# Substitutions in a minibinder against an Aha1-like protein

## The starting design

The starting design is a helical minibinder of 94 residues. Its target is an Activator of Hsp90 ATPase homologue 1/2-like C-terminal domain-containing protein, possibly represented here by a single domain. None of these binders has been made or assayed, and all structures and binding effects are computed.

Target sequence: MEQGTIERDIHVNASPEVVFEVVSQPEHMREWWPDDARFESVAGAPGELVWRDADTGETKTVALAVVEVDPPKRFSFRWCFTEPDRSGQALFVTFDLMPSGGGTLIRMTETGFRELGWEVAVLEEQYRDHENGWNHYMPRLGEYVARLVATP

Starting binder sequence: SVEALIAWMRRFPDSLEARVQLIEYTAETREEAERLFDVFIEITKEQLEKNPDLIASPSMKRVIEGLERYLEVKGPLPKLAEFARRLAEARRRR

Co-folded model of the target and the binder:
């Protein structure tokens, strides 16, 4: 956690325009990441993401605020907002899409861990949890894009 | 913006949990917080009328906890404080 940033790159064989829709639109996002997503993909729009535990049926809901919508290059949002006494603190996720070899290089970054103001042990746990999550979901993003472009 | 959040709350009236967090993030003044929580109360009451079992849900538990935390840290908003007490009491009866 020394750097306070998570970065993950994947390459997909789809145009940046297709990938942009996949990372920015709730209906696509539900296919690779949260079980439900409710927001308009417009700068400044609030929203939520929902995950459901398949075994217990319990849900985890996270508030989201869309920051940048720059098709086909970038989609970003804030989420995981802190307690009231640290108002305005949140993690910041960016998807950067770069043309690469006839497809797209997708770079996900998440920043803001250091700014949350939590105890070091708590921050390290949250950072690791988010690393594990991205390690799980970034491959699913790639798989979904592959399925999407293979379907007539 | 306050107006964008009001529109979102009305468009997605069953998205209970995220509202408290988004109000905290969005409101810069007490007056803005009061405006947003007035809408929140209105919509939450409407949802509970449509589906009374929501009071017992894990989502409602987290809403109540979020409201109590907000009032403890940011200070009392009388209407919101009364609403939070009523939610907690109704939940205990279930």
């Amino acid at each position: 956690m020394e750097q306070g940033t998570i970065e993950r790159d994947i390459h997909v064989n789809a145009s940046p325009e297709v990938v942009f829709e996949v990372v920015s639109q709730p209906e696509h996002m539900r296919e690779w990441w949260p079980d439900d997503a409710r927001f308009e993909s417009v700068a400044g729009a609030p929203g939520e993401l929902v995950w459901r535990d398949a075994d217990t049926g319990e849900t985890k809901t996270v508030a989201l605020a869309v920051v940048e919508v720059d098709p086909p290059k970038r989609f970003s949002f804030r989420w995981c907002f802190t307690e009231p006494d640290r108002s305005g603190q949140a993690l910041f996720v960016t998807f950067d899409l770069m043309p690469s070899g006839g497809g797209t290089l997708i770079r996900m970054t998440e920043t803001g861990f250091r700014e949350l103001g939590w105890e070091v042990a708590v921050l390290e746990e949250q950072y690791r949890d988010h690393e594990n999550g991205w390690n799980h979901y970034m491959p699913r993003l790639g798989e979904y894009v592959a399925r999407l472009v293979a379907t007539p | 913006s306050v107006e964008a959040l009001i529109a979102w709350m009305r468009r997605f009236p069953d998205s209970l949990e995220a509202r408290v967090q988004l109000i905290e993030y969005t409101a810069e003044t007490r007056e803005e917080a009061e405006r947003l929580f007035d809408v929140f109360i209105e919509i939450t009451k409407e949802q509970l009328e449509k589906n009374p079992d929501l009071i017992a849900s894990p989502s409602m538990k987290r809403v109540i906890e979020g409201l109590e935390r907000y009032l403890e840290v940011k200070g009392p908003l009388p209407k919101l404080a009364e609403f939070a007490r009523r939610l907690a009491e109704a939940r205990r009866r279930r």

The binder lies across several target strands and their neighbouring loops. Its first helix and the following loop meet target R38, E40 and P46 to E48. Helix 2 crosses target T61 and A63 towards F81, while helix 5 rests against the target loop carrying E83, P84 and D85. Each trial is compared with the parent, the best design at that point.

## Trial 1: E68Q

Binder E68, in helix 5, has no persistent contact with the target. Predicted binding remains comparable after E68Q, and the parent is kept. The glutamine also stays clear of the target, which probably explains why the charge matters little.

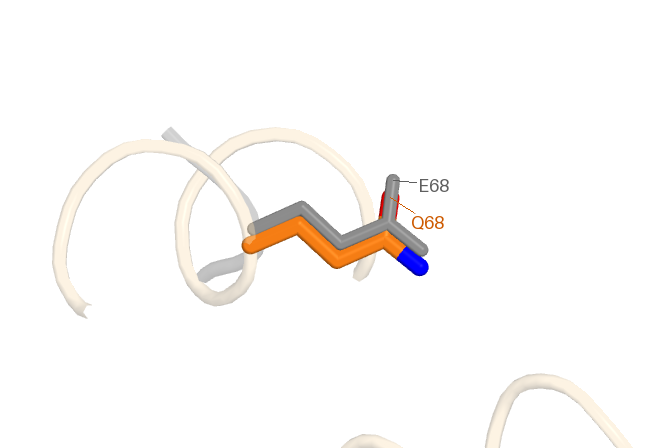
E68Q, with the old side chain in gray and the new in orange; target residues, blue in the close-ups, are too distant to appear. Throughout, dashed lines are the polar contacts of just the one model drawn; some don't hold up in repeat predictions, and the text doesn't count them.

## Trial 2: L22K/K74R

Binder L22, in helix 2, packs against target P46 and A63, and K74, in helix 5, against P84. With both substitutions, the binder is predicted to grip the target far more loosely than the parent does. No reliable binding arrangement emerges. Burying a lysine's charge on a nonpolar patch is a plausible cause, although this pair cannot separate the two effects.

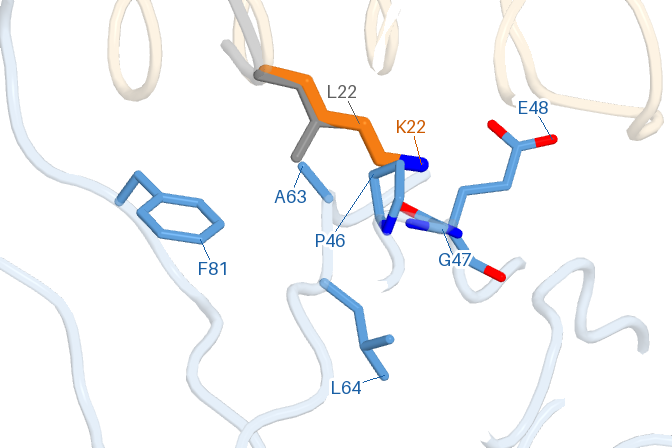
L22K, overlaid on the parent's pose, near target P46, A63 and F81.

## Trial 3: Q21M/L22V

Binder Q21 and L22 both touch target A63, and L22 also reaches P46. With Q21M/L22V, the binder is expected to bind much less tightly. Its placement becomes uncertain. Valine is shorter than leucine and less suited to a helix, while methionine lacks glutamine's hydrogen-bonding amide, so either could be responsible.

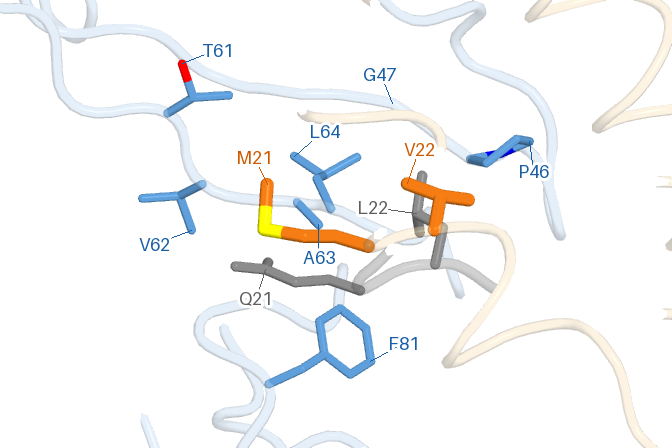
Q21M/L22V near target P46, T61 and A63.

## Trial 4: D14N/Q21E

Binder D14, in the loop after helix 1, forms a salt bridge with target R38, and Q21 lies against A63. It would seem that D14N/Q21E leaves predicted affinity lower. The variant has no dependable pose. It removes a charge that complements R38 and adds one beside a nonpolar residue, and both may be costly.

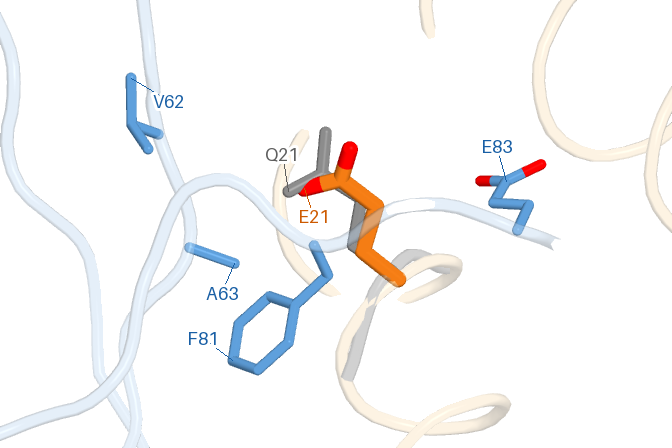
Q21E near target V62, A63, F81 and E83.

## Trial 5: E24A/E68Q

Binder E24, in helix 2, touches target P84, whereas E68 has no lasting partner. Predicted binding improves after E24A/E68Q, and this variant becomes the parent. A24 keeps the contact with P84, binder Y70 now joins it there, and Q68 remains off the interface. Since E68Q alone changes little, E24A is the likelier contributor, perhaps because it removes a negative charge beside a proline flanked by acidic residues.

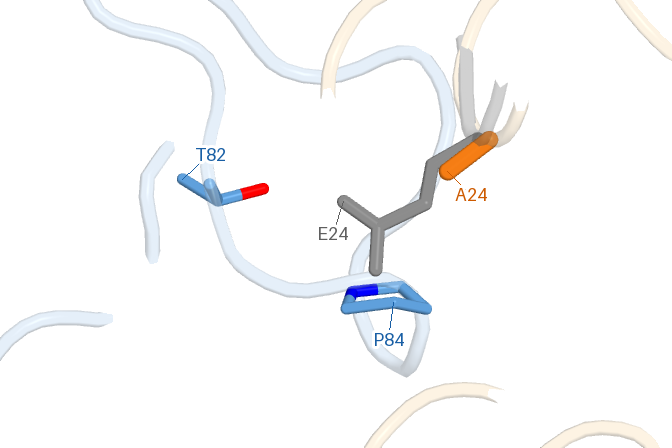
E24A beside target T82 and P84.

## Trial 6: F12Q

Binder F12, in the loop after helix 1, lies against target R38. Once F12Q is made, the modelled grip is about as tight as that of the parent, which is kept. Q12 only grazes R38. The hydrogen bonds from binder W8 and S15 to R38 disappear, as does the salt bridge from binder R11 to target E40, while binder L22 gains contact with target F81. The contacts do not readily explain why these losses cost so little.

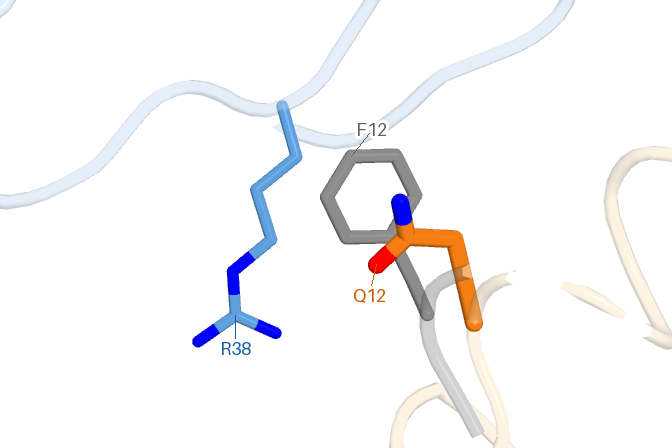
F12Q beside target R38.

## Trial 7: L5A/R69E

Binder L5, in helix 1, packs against target P46, and R69, in helix 5, forms a salt bridge with E83. With L5A/R69E, the binder is expected to bind far less tightly. It cannot be placed with confidence. Alanine may leave P46 poorly covered and glutamate may repel the acidic loop, but their shares are unknown.

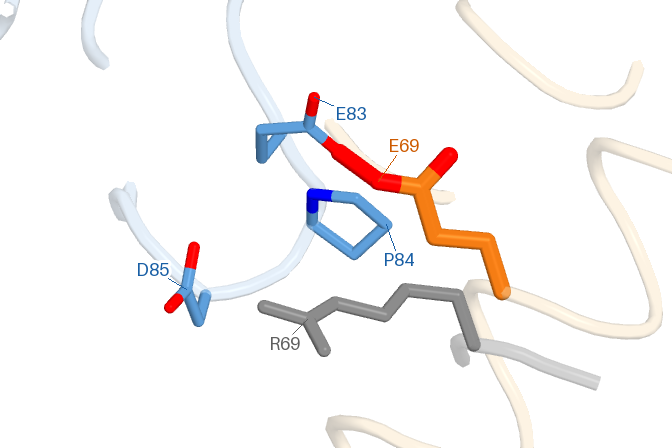
R69E beside target E83, P84 and D85.

## Trial 8: R11Y/D14E

Binder R11, in helix 1, and D14 form salt bridges with target E40 and R38, respectively. R11Y/D14E appears to leave predicted affinity much lower. No convincing complex is obtained. Tyrosine cannot replace the charge facing E40, and the longer glutamate may be misplaced for R38.

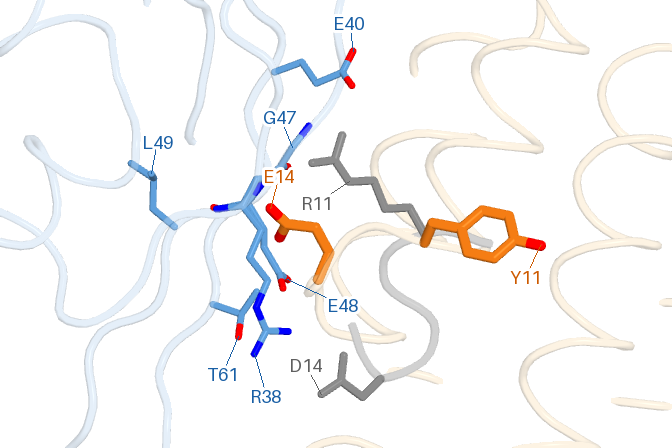
R11Y/D14E, overlaid on the parent's pose, near target R38, E40 and E48.

## Trial 9: Y25M

In the current parent, binder Y25 in helix 2 touches target R78, F81 and G88. Computed binding remains comparable after Y25M, so the parent stands. Methionine keeps R78 and exchanges the other partners for A63 and C80, suggesting that this surface accepts nonpolar packing without an aromatic ring.

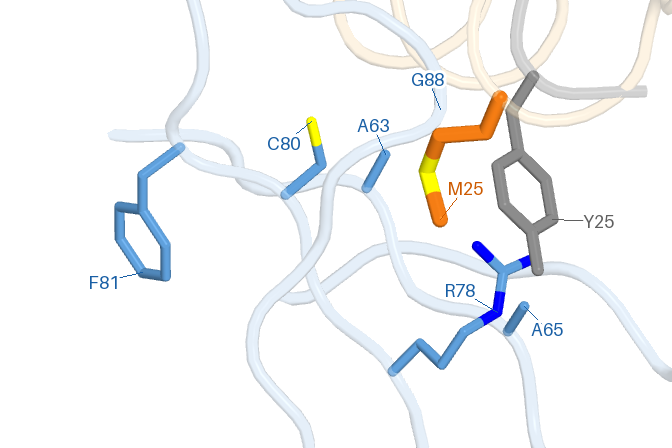
Y25M among target A63, R78, C80, F81 and G88.

## Trial 10: W8V/Y25A

Binder W8, in helix 1, covers target P46, G47 and E48 and hydrogen-bonds to the backbone of R38, while Y25 meets R78, F81 and G88. Once both are replaced, the predicted grip is far looser than the parent's. The binder has no well-defined position. Both substitutions remove substantial packing surface, and valine also lacks tryptophan's hydrogen-bond donor; neither can be blamed alone.

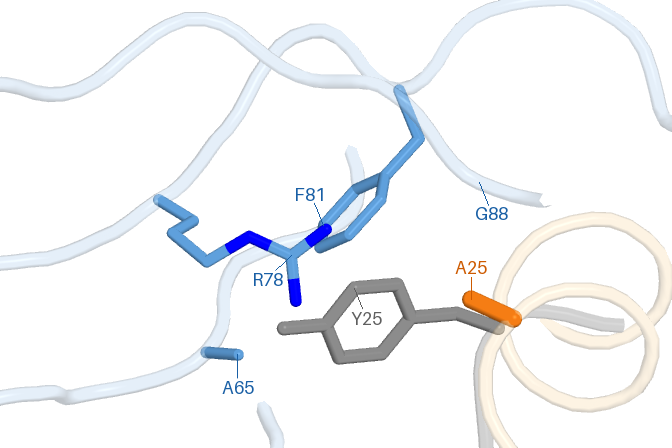
Y25A near target A65, R78, F81 and G88.

## Trial 11: F12Y

Binder F12 rests on target R38. With F12Y, the binder is expected to bind more tightly, and the substitution is carried forward. Tyrosine keeps the same contact, with no new hydrogen bond evident. Its more polar ring may suit the arginine, but the contacts alone do not account for the gain.

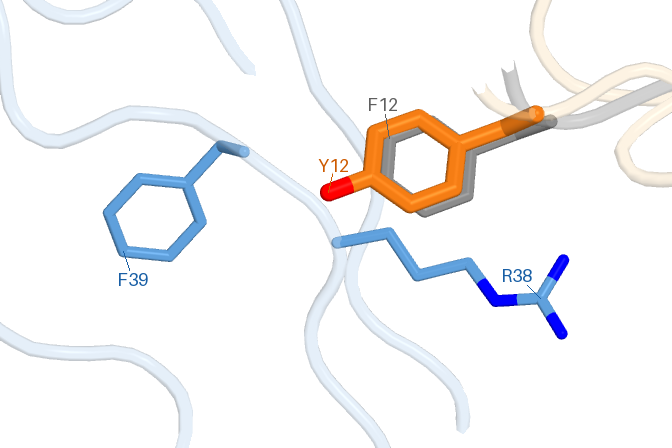
F12Y beside target R38 and F39.

## Trial 12: R19Q/K74R

Binder R19, in helix 2, has no consistent target contact, and K74 touches target P84. It would seem that R19Q/K74R leaves predicted affinity much higher, and the variant becomes the parent. Q19 stays away from the target, and R74 only brushes P84, D85 and R86. Elsewhere, binder Q21 gains a hydrogen bond to the backbone of target T61, L22 reaches F81, and A18 loses A63.

The benefit may therefore be indirect, through a resettling of helix 2, and cannot be assigned to either substitution. The presence of K74R here does make L22K the stronger suspect in trial 2.

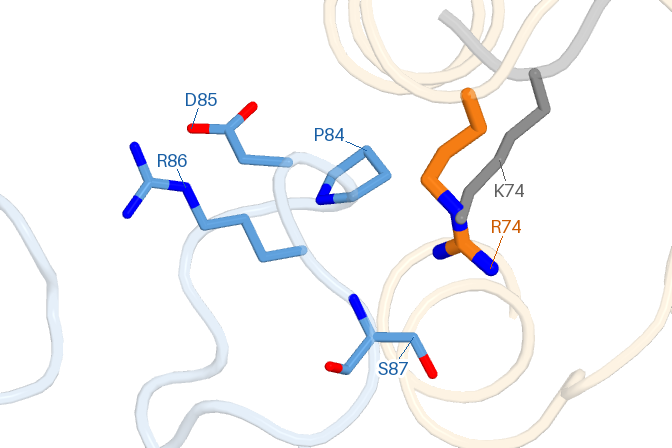
K74R near target P84, D85 and R86.

## Trial 13: Y25V

Binder Y25 now packs against target F81. Predicted binding remains comparable after Y25V, which is not adopted. Valine touches target C80 and G88 instead, while binder L22, Y70 and V73 lose their respective contacts with F81, P84 and D85. As with methionine, a different nonpolar fit seems to serve about equally well.

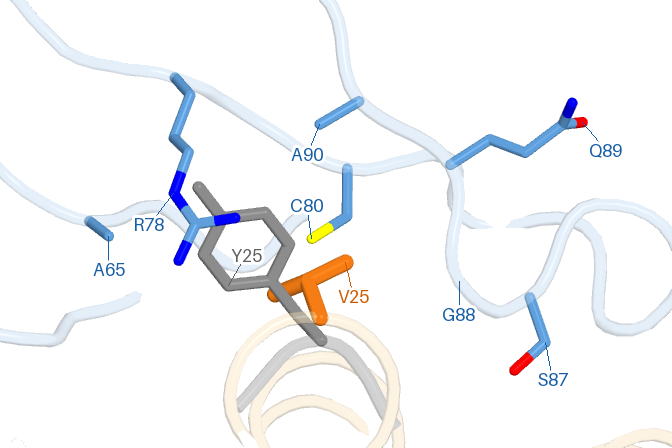
Y25V near target R78, C80 and G88.

## Trial 14: D14E

Binder D14 forms a salt bridge with target R38. Once D14E is made, the binder is predicted to hold the target more loosely than the parent does. The salt bridge is lost, and E14 scarcely reaches R38. Because the charge is unchanged, the extra methylene probably misplaces the carboxylate, an effect that may also contribute in trial 8.

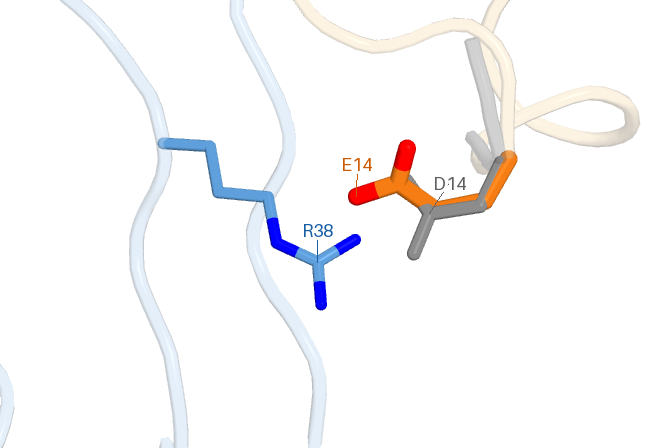
D14E beside target R38.

## Trial 15: E17Y/V73I

Binder E17, in helix 2, lies against target T61, and V73, in helix 5, against D85. With E17Y/V73I, the binder is expected to bind less tightly. I73 retains D85, but Y17 finds no stable partner. Binder W8 loses a hydrogen bond to the backbone of target P46, Q21 trades its bonds to the T61 and A63 backbone for one to F81, and A18 regains A63. This shift may explain the decline, though either substitution could drive it.

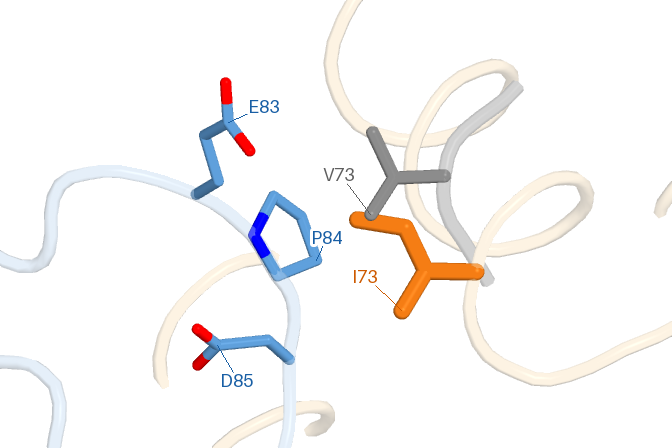
V73I beside target E83, P84 and D85.

## Trial 16: W8Y/Q21N

Binder W8 covers target P46 to E48 and hydrogen-bonds to the backbone of R38 and P46. Binder Q21 touches target A63 and bonds to the backbone of T61 and A63. W8Y/Q21N appears to leave predicted affinity far lower.

Y8 keeps only its packing against P46 and G47, and N21 merely skims A63 and T82 to P84. Binder E17 and Y70 lose their contacts, although A18 regains A63. Both replacements can still form hydrogen bonds, yet neither reproduces the original ones, suggesting that reach and orientation matter.

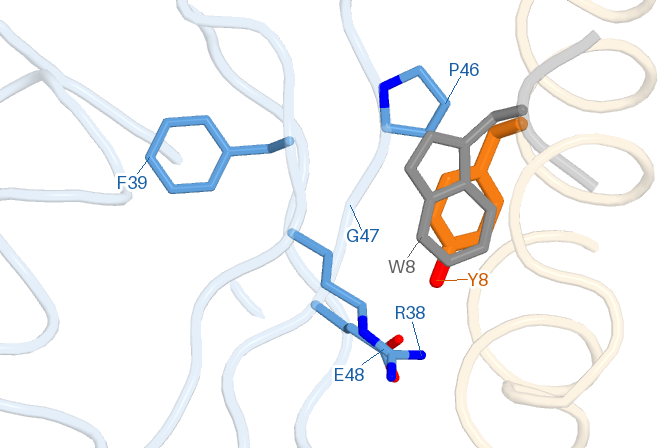
W8Y near target R38, P46, G47 and E48.

## Trial 17: A24F

Binder A24 touches target P84. Computed binding remains comparable after A24F, and the parent is kept. Phenylalanine also packs against P84, while binder L22, Y70 and V73 lose F81, P84 and D85, respectively. Tolerance of so large a ring suggests that the gain in trial 5 owes more to removing charge than to making room.

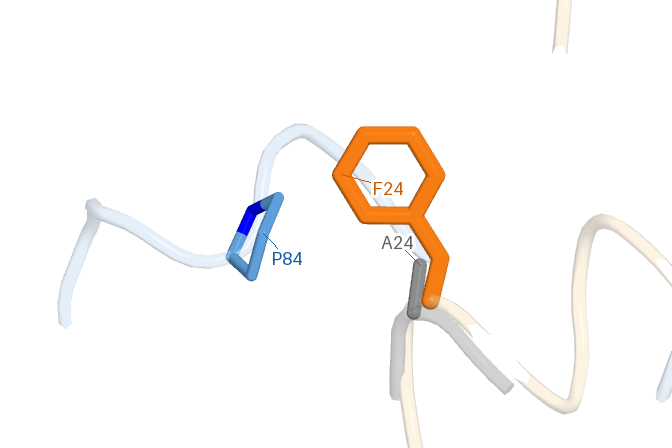
A24F beside target P84.

## The resulting design

The best design is the variant from trial 12, carrying F12Y/R19Q/E24A/E68Q/K74R. It has a confidently modelled interface and is predicted to bind far better than the starting design.

Final binder sequence: SVEALIAWMRRYPDSLEAQVQLIAYTAETREEAERLFDVFIEITKEQLEKNPDLIASPSMKRVIEGLQRYLEVRGPLPKLAEFARRLAEARRRR

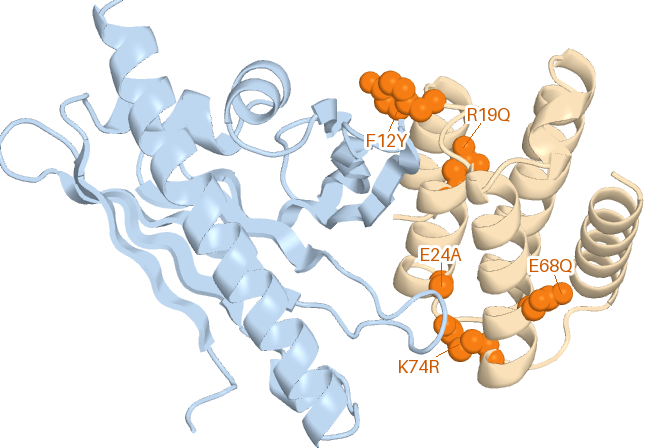
The final complex, with the target in pale blue, the binder in pale orange and the substituted side chains as orange spheres.

## What the target wants from a binder

The predictions favor nonpolar cover over target P46 and A63, combined with well-placed hydrogen bonds to the target backbone. Binder L5, W8 and L22 supply the packing, and W8 and Q21 the bonds. Every variant altering one of these fares worse, although each carries a second substitution, so their individual importance is inferred.

At target R38, the predictions favor the short aspartate at binder position 14 and tyrosine at 12, with binder R11 pairing with target E40 nearby. Near the acidic loop around target P84, they favor an uncharged residue at binder position 24, whether alanine or phenylalanine. Binder Q19 and R74 are best kept together. Position 25 accepts tyrosine, methionine or valine, and position 68 either glutamate or glutamine.

The changes to avoid are lengthening binder D14 and, less certainly, shrinking the central side chains, introducing charge at 21 or 22, or making 69 acidic. Even conservative substitutions can lower predicted affinity when they move a polar group away from its partner.